Interviewer: The target is a DUF86 domain-containing protein, with this sequence: MRKDPQTLLKHIKESIEWVESYVAGLSFEDFFRSQEKQDAVSKRLEIIGEAVKNLPQEIRDAHTEIPWKEITGMRDRLIHEYFSIDAELVWDTIGSDMTKLKKWVVEFLNKKE

The starting antibody Fv, numbered sequentially along each chain, is: VH: EVQLVESGGGLVQPGGSLRLSCAASGLDVEYYPMRWVRQAPGKGLEWVSLIDNKGSTVYADSVKGRFIISRHNSKNILYLQMNSLRAEDTAVYFCARLDFDSNDYVWGQGTAVTVSA VL: DIQLTQSPSFLSASVGDRVTITCRASQGIDNGLAWYQQKPGRAPKLLIYAASSLQSGVPSRFSGSGSGTVFTLTISSLQPEDFATYYCQQFYSVKWTFGQGTKLEIK

Structure prediction before any mutation:
Amino acid sequence: MRKDPQTLLKHIKESIEWVESYVAGLSFEDFFRSQEKQDAVSKRLEIIGEAVKNLPQEIRDAHTEIPWKEITGMRDRLIHEYFSIDAELVWDTIGSDMTKLKKWVVEFLNKKE
Amino acid sequence: EVQLVESGGGLVQPGGSLRLSCAASGLDVEYYPMRWVRQAPGKGLEWVSLIDNKGSTVYADSVKGRFIISRHNSKNILYLQMNSLRAEDTAVYFCARLDFDSNDYVWGQGTAVTVSA
Amino acid sequence: DIQLTQSPSFLSASVGDRVTITCRASQGIDNGLAWYQQKPGRAPKLLIYAASSLQSGVPSRFSGSGSGTVFTLTISSLQPEDFATYYCQQFYSVKWTFGQGTKLEIK
């Protein structure tokens, strides 16, 4: 089953880029007011968290500067959207964890070139 | 572990200015919305201002035009520049930030500002 | 702005009592309400978020209910450490507002 890590990392990068496009030009206040944007980003974050879980453990163990636990836990944290969504927690994930993950993914992919 | 430490409070006359600082450790202020909240003696809490990670700011009507929230990312410090101070600005001022792991706000100990003739 | 009004403003009670505090919002705020406990000289401590969700590490004697405009904090069996001031806070808007507080004192 195991996918090529390169292919998986490219999918993660693309998903982060979708998140970035959803919030492009928005302040936190704008995002907070937009259920549509909150829902779109939350869905992408679930997909990203699941994709990161599928990365080989040895890659994650070798790069402890990345908050892997927080990233893989995004899906569980976001499951509360049935009753309410915490827009600030979603926004914080974009600004911190996704920024760090994207930088790392881009650097990792470039080293293979 | 996240810690927030406020400083810069003191006694000032009406019309004066102060700059409050909030030194952060355990997080980088550049990635998160950050807030100032105050509490006047014997009174409830009042939100003052927010700065988001993109630099957009929001202010309570009571301070708009007089207070300026800002940050210095490399020093990891949040600021509140308070100008044209009034007696009603007398309060303990806290900085606050939502902590992902605890789903709760981390607060500092506060810094006291007294505006008195 | 969204105004929050707490009742009562002051409450005297004994250890073991059931205590109820109400928060009313000036407009509908869905479940966008939190409850805080504050003791003198301390920062506020979150008890309940999203109207009814118990914060980790908070004793189960605390519970929250309500939605829309009326919200309730209940302490089912008051303990000595529960004597404090309680605030509701709305986070429906980025411009937070707080209730005026309910001071809970030992009888």

Designer: Every structure and outcome here is a computer prediction, with nothing measured in a lab.

Interviewer: The first mutant is heavy-chain L98M+F100Y, in CDR-H3. In the starting design, our baseline, L98 rests against target E88 and L89, and F100 against target R77. How would you characterise the effect on binding?

Designer: Neutral: predicted binding is about unaltered. M98 only grazes target E88 and D92, Y100 lies against L89, and heavy-chain Y105 loses its hydrogen bond to E88. Both replacements remain largely hydrophobic, which may explain the tolerance. The baseline stays.

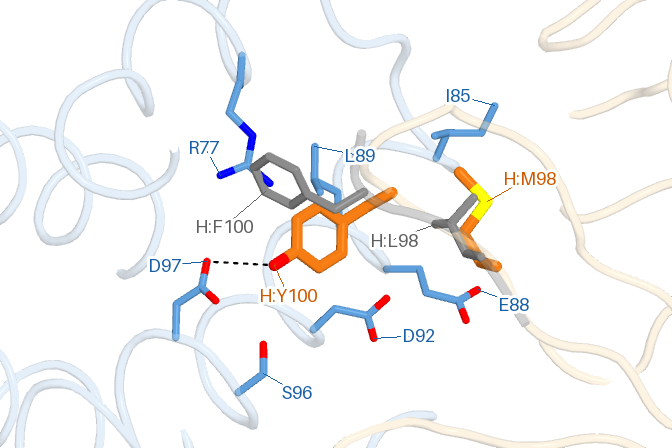
Heavy-chain L98M+F100Y near target R77, E88, L89 and D92, with old side chains gray, new ones orange and target residues blue. Throughout, dashed lines are the polar contacts of just the one model drawn; a bond that most other predictions lack is treated as absent in the text.

Interviewer: Next is heavy-chain F100Y + light-chain V94M. F100 contacts target R77, while V94, in CDR-L3, sits against target F28, E29 and F32. Which way does binding move, if at all?

Designer: Downward: predicted binding deteriorates. Y100 reaches target E70, R77 and L89, and M94 keeps valine's partners, so the contacts don't explain the loss. Flexible methionine may fit that aromatic patch less neatly than compact valine, but neither edit is isolated.

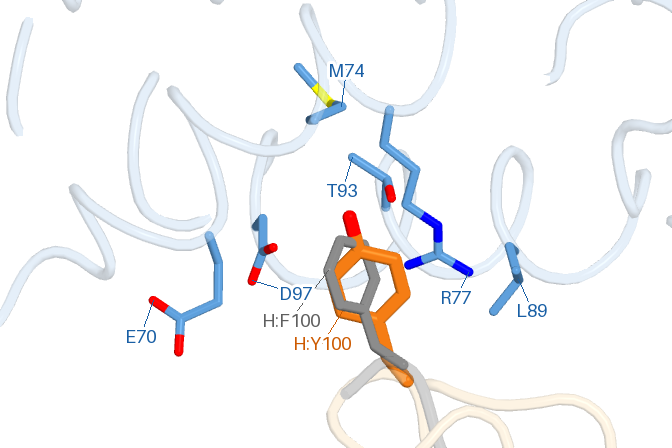
Heavy-chain F100Y among target E70, M74, R77 and L89.

Interviewer: Suppose someone swaps in heavy-chain D52N+F100Y. D52, in CDR-H2, lies against target F28 and hydrogen-bonds to its backbone, and F100 meets target R77. Is that an upgrade?

Designer: No, a large predicted downgrade, with no reliable placement on the target. F100Y has appeared without such a collapse, so I suspect D52N. Asparagine keeps the size but loses the charge, and probably accepts a backbone hydrogen bond less strongly.

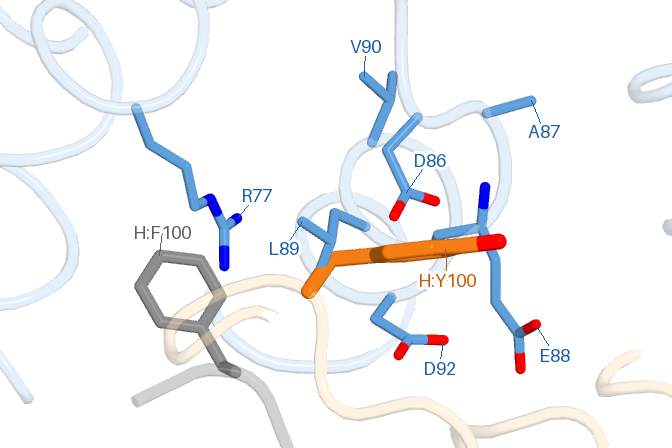
Heavy-chain F100Y, laid onto the baseline pose, near target R77, E88 and L89.

Interviewer: Consider heavy-chain K54Y + light-chain A50S. K54, in CDR-H2, hydrogen-bonds to the backbone of target V23 and L26 and leans on W91. A50, in CDR-L2, has no consistent target contact. Is this a worse binder than the baseline?

Designer: Yes, it is predicted to bind far worse, and its position is uncertain. Lysine's amine suits exposed backbone carbonyls, where a helix gives way to a loop. A rigid tyrosine probably cannot reproduce that, though A50S may contribute.

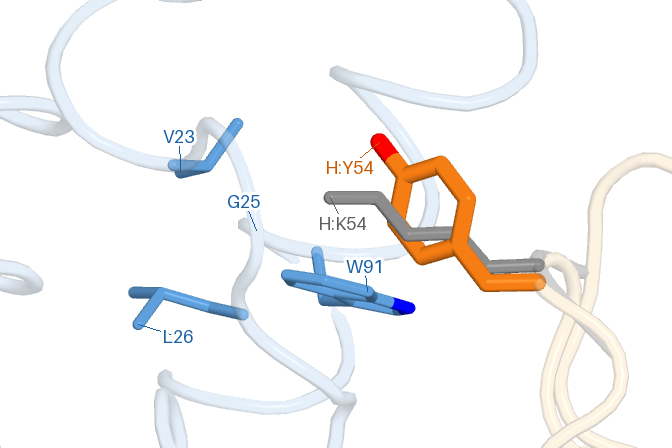
Heavy-chain K54Y beside target V23, G25, L26 and W91.

Interviewer: In heavy-chain D52E+L98I, the edits replace the aspartate bonded to target F28's backbone and the leucine touching target E88 and L89. What is the effect?

Designer: Strongly unfavourable: predicted binding suffers, and no dependable complex emerges. Both edits look conservative, but glutamate puts its charge farther out, and isoleucine branches closer to the backbone. Either could spoil a close fit.

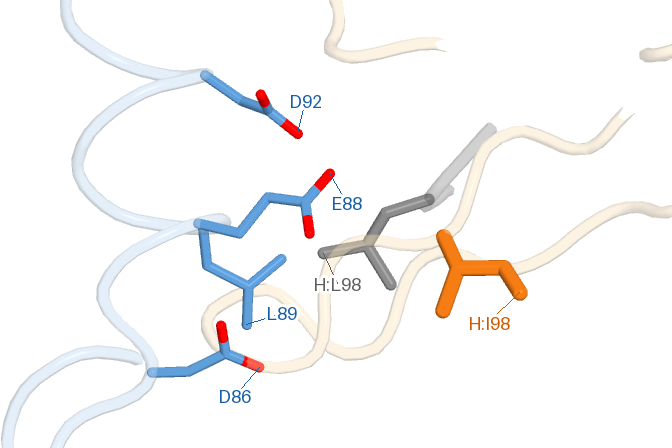
Heavy-chain L98I, superimposed on the baseline pose, near target D86, E88, L89 and D92.

Interviewer: Now take heavy-chain P33V+L98D. P33, in CDR-H1, nestles against target F28 and W91, and L98 against target E88 and L89. In which direction does predicted binding go?

Designer: Sharply downward, without a trustworthy binding arrangement. Aspartate at 98 would replace a hydrophobic contact with a negative charge near target D86, E88 and D92. Repulsion is a plausible cause, although this pair cannot separate it from P33V.

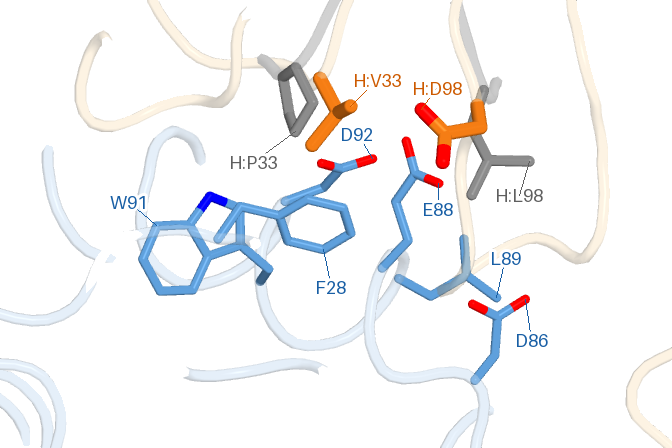
Heavy-chain P33V+L98D, laid onto the baseline pose, near target F28, E88, L89, W91 and D92.

Interviewer: Would heavy-chain D52Q + light-chain V94D be an upgrade? Both original residues touch target F28, and V94 also meets E29 and F32.

Designer: No, a major downgrade in the prediction, which leaves the docking unresolved. Glutamine changes both length and charge at 52. Aspartate at 94 would face aromatic rings and the acidic E29. Either mismatch could be enough.

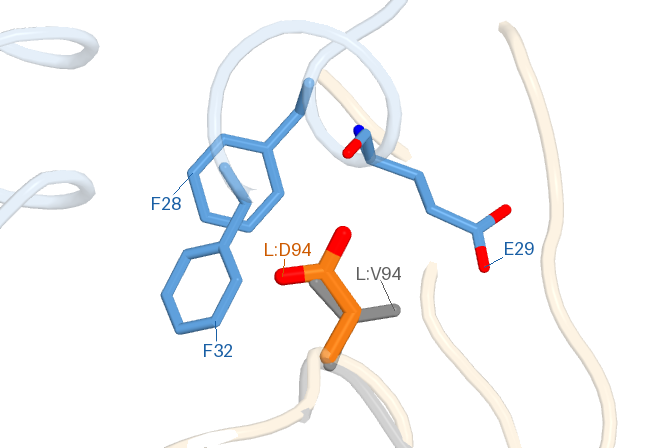
Light-chain V94D, overlaid on the baseline pose, beside target F28, E29 and F32.

Interviewer: Next comes heavy-chain D52N + light-chain N31S. D52 holds the backbone of target F28, while N31, in CDR-L1, just brushes target F83. Does this bind worse than the baseline?

Designer: Yes, far worse by prediction, with no credible placement. D52N has now fared badly with different partners, and N31 has little contact to lose. That strengthens the inference that the aspartate's charge matters.

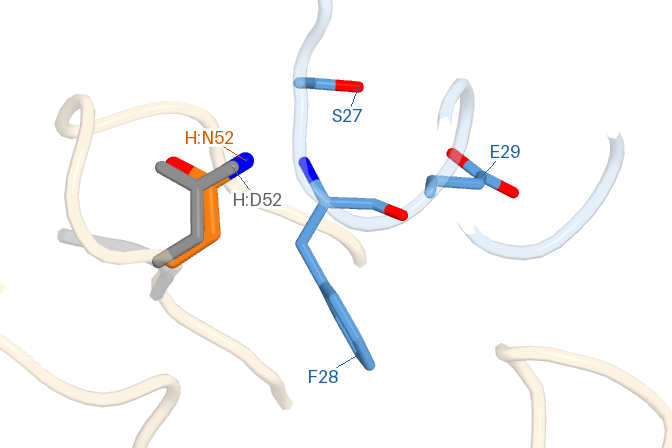
Heavy-chain D52N, laid onto the baseline pose, beside target S27, F28 and E29.

Interviewer: Heavy-chain N53V+S56H changes CDR-H2. N53 rests on target W91 and hydrogen-bonds to it, while S56 skims target S27. How do you characterise this mutant?

Designer: Very unfavourable: predicted binding falls, and the antibody's position becomes unreliable. Valine's side chain cannot make asparagine's hydrogen bond, and histidine might crowd the target loop around S27. Their shares of the loss are unknown.

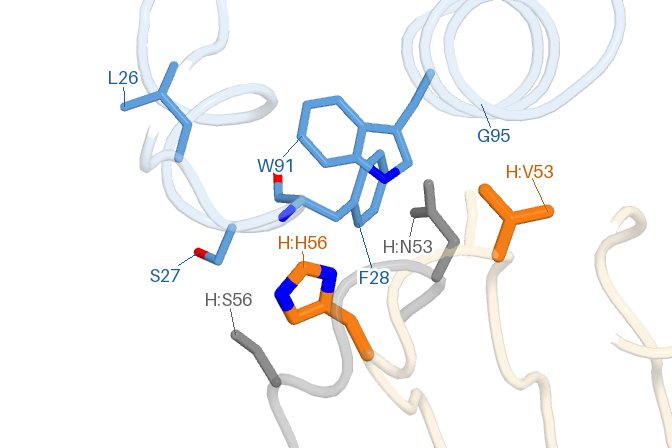
Heavy-chain N53V+S56H near target L26, S27, F28 and W91.

Interviewer: In heavy-chain R35Q+K54Y, R35 of CDR-H1 starts with a salt bridge to target E88, and K54 with backbone hydrogen bonds to target V23 and L26. Does binding shift either way?

Designer: Steeply downward, the prediction says, and it settles on no convincing complex. Neutral glutamine cannot form a salt bridge. However, K54Y already appears in another large loss, so this says little about R35Q alone.

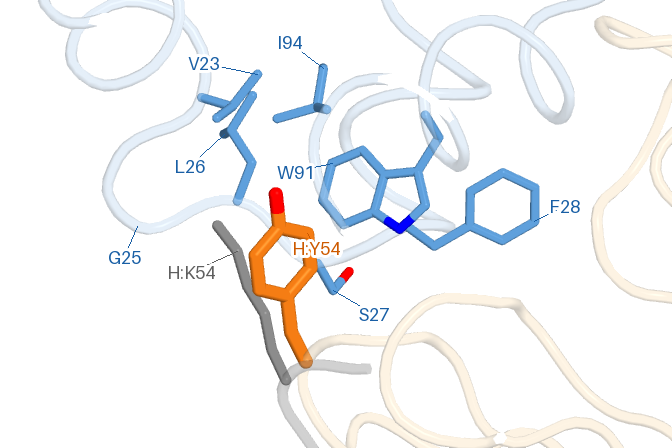
Heavy-chain K54Y, superimposed on the baseline pose, near target V23, L26 and W91.

Interviewer: Suppose we use heavy-chain L98D + light-chain Y92Q. L98 contacts target E88 and L89, and Y92, in CDR-L3, lightly touches target F32. Is that an upgrade?

Designer: No, a large predicted downgrade, with the binding geometry in doubt. L98D is shared with an earlier collapse, which supports the idea that this acidic stretch of target helix disfavours a nearby carboxylate.

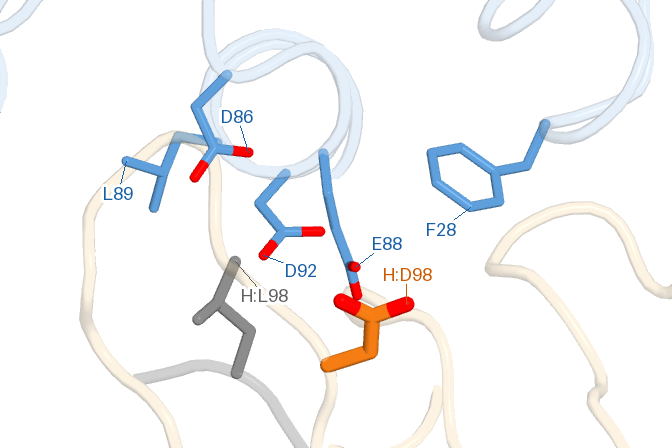
Heavy-chain L98D, laid onto the baseline pose, near target D86, E88, L89 and D92.

Interviewer: What about heavy-chain R35K+D101N? R35 pairs with target E88, and D101, in CDR-H3, sits near the similarly charged target E70. Is the mutant a worse binder?

Designer: Yes, it is predicted to bind worse. Yet K35 keeps the salt bridge, and N101 removes the like-charge pairing and hydrogen-bonds to target R77, so the contacts offer no clear explanation. Perhaps lysine holds E88 less well than arginine's longer, broader side chain.

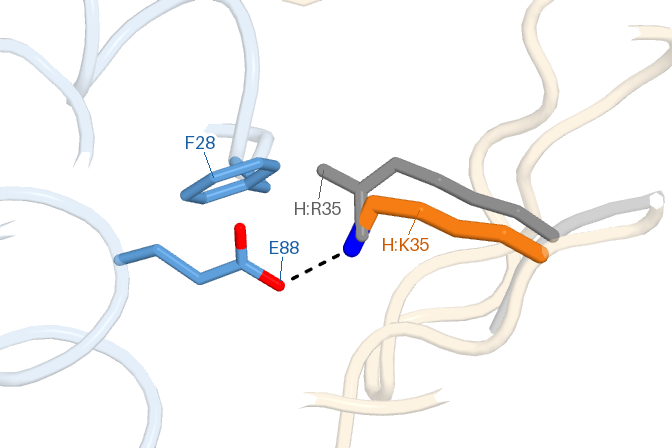
Heavy-chain R35K near target F28 and E88.

Interviewer: Then there is heavy-chain D52E + light-chain N31K. D52 bonds to target F28's backbone, and N31 is at the fringe of target F83. What is the effect?

Designer: Strongly unfavourable for predicted binding, again without a dependable placement. Mutants carrying asparagine, glutamine or glutamate at 52 all fare far worse. Each has another edit, but together they suggest the site needs both aspartate's charge and its short reach.

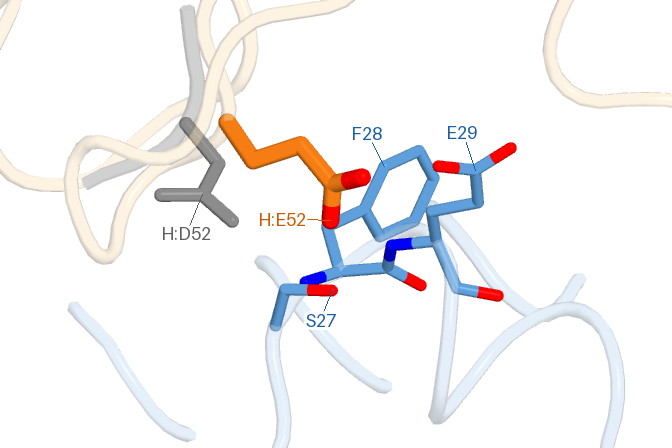
Heavy-chain D52E, overlaid on the baseline pose, beside target S27, F28 and E29.

Interviewer: Take heavy-chain D28E+D101F. D28, in CDR-H1, has no lasting target contact, and D101 lies close to the negative charge of target E70. Which direction does binding take?

Designer: Upward: predicted binding improves, and this becomes the baseline. F101 lies against target E70 and R77, E28 just reaches target K100, and heavy-chain Y105 gains packing against target E88. A ring can cover the carbon portions of charged side chains without repulsion. Since the D101N mutant fares worse, that packing may matter beyond charge removal, though D28E could share the credit.

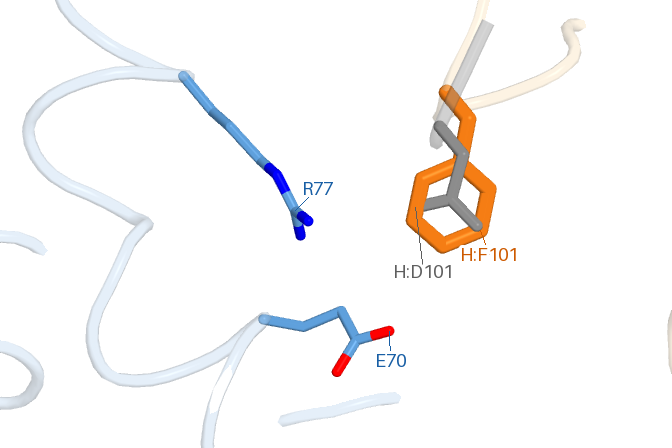
Heavy-chain D101F beside target E70 and R77.

Interviewer: On that baseline, suppose someone adds heavy-chain F100Y + light-chain F91Q. F100 now touches target R77 and L89, and F91, in CDR-L3, rests against target S84. Is that an upgrade?

Designer: No, more of a wash in the prediction, so neither edit is kept. Y100 adds contact with target E70 and a hydrogen bond to R77, while Q91 merely brushes target F32. Heavy-chain R97 loses a salt bridge to target D92, and heavy-chain Y105 its packing against E88. Gains and losses may cancel.

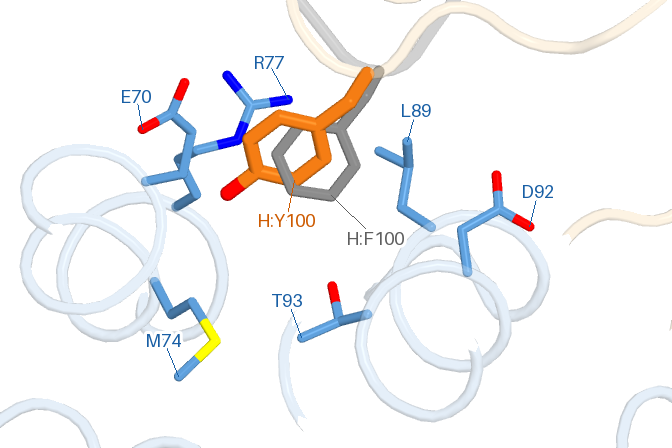
Heavy-chain F100Y among target E70, M74, R77 and L89.

Interviewer: Now consider heavy-chain P33V+F100Y. P33 sits against target F28 and W91, and F100 against target R77 and L89. Is this worse than the baseline?

Designer: No, it is predicted to bind about the same, and the baseline stands. V33 touches target F28 and E88 and makes a backbone hydrogen bond to D92, while Y100 shifts to L89 and T93. Possibly offsetting that bond, heavy-chain L50 leaves target F28, heavy-chain R97 loses D92, and light-chain N31 leaves F83. Valine is evidently tolerated, further implicating L98D in their earlier pairing.

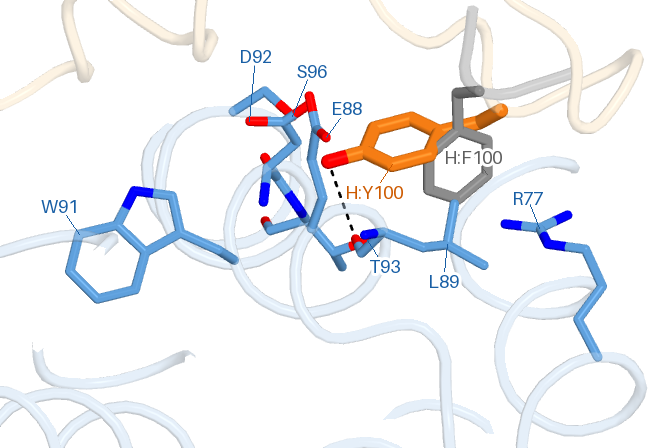
Heavy-chain F100Y near target R77, L89 and T93.

Interviewer: Next is heavy-chain P33V + light-chain G32S. P33 contacts target F28 and W91, while G32, in CDR-L1, makes no regular target contact. How would you characterise the effect?

Designer: Favourable: predicted binding improves, and both edits are kept. V33 again meets target F28 and E88 and bonds through its backbone to D92, plausibly because valine has the backbone NH that proline lacks. The same L50, R97 and N31 contacts disappear, but heavy-chain F100 gains target G73 and M74. S32 stays clear of the target, so any contribution is probably indirect. Neither edit earns the credit alone.

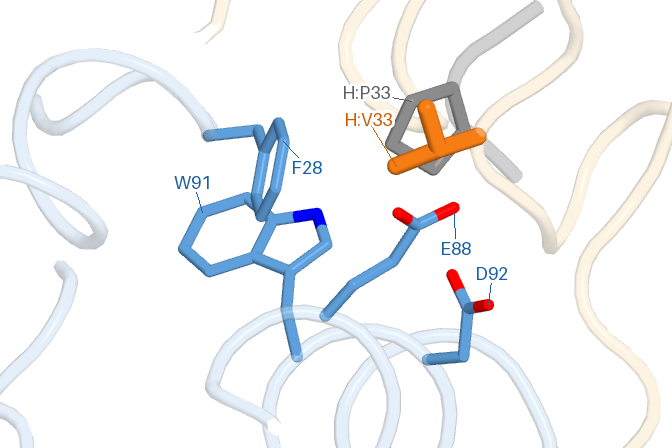
Heavy-chain P33V near target F28, E88, W91 and D92.

Interviewer: Which design is best overall?

Designer: That one, carrying heavy-chain D28E+P33V+D101F + light-chain G32S. It is predicted to bind far better than the start, with a confidently modelled interface in which heavy-chain E28 forms a salt bridge to target K100.

Its sequence is: VH: EVQLVESGGGLVQPGGSLRLSCAASGLEVEYYVMRWVRQAPGKGLEWVSLIDNKGSTVYADSVKGRFIISRHNSKNILYLQMNSLRAEDTAVYFCARLDFFSNDYVWGQGTAVTVSA VL: DIQLTQSPSFLSASVGDRVTITCRASQGIDNSLAWYQQKPGRAPKLLIYAASSLQSGVPSRFSGSGSGTVFTLTISSLQPEDFATYYCQQFYSVKWTFGQGTKLEIK

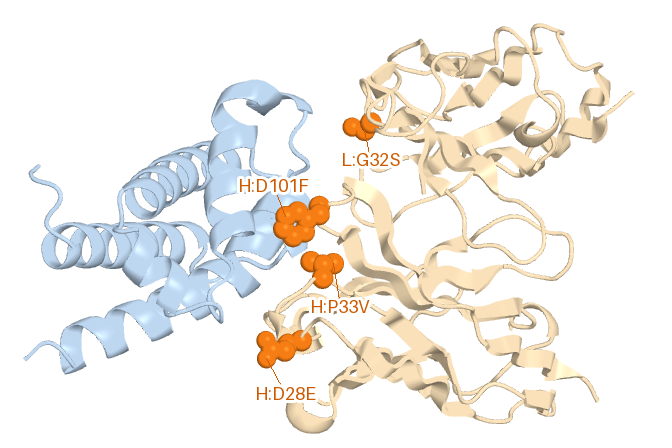
The whole final complex, with the target pale blue, the binder pale orange and side chains that differ from the start as orange spheres.

Interviewer: What does this target want from a binder?

Designer: The predictions favour preserving CDR-H2's polar anchors: a short acid at heavy-chain 52 for target F28's backbone, asparagine at 53 for W91, and lysine at 54 for the backbone of V23 and L26. Around target E88 and L89, they favour heavy-chain R35's positive charge, a hydrophobic residue such as L98, and Y105's hydrogen bond.

Aromatic side chains at heavy-chain 100 and 101 suit the helical surface around target E70 and R77, with no clear benefit from tyrosine at 100. Heavy-chain Y31 and Y32 cover target S96, V33 offers its backbone to D92, and E28 reaches K100. Light-chain V94 supplies a compact hydrophobic contact at target F28 and F32.

The predictions argue against acids at heavy-chain 98 or light-chain 94, tyrosine at heavy-chain 54, and even conservative replacements of heavy-chain D52. Because every mutant pairs edits, these preferences remain inferences.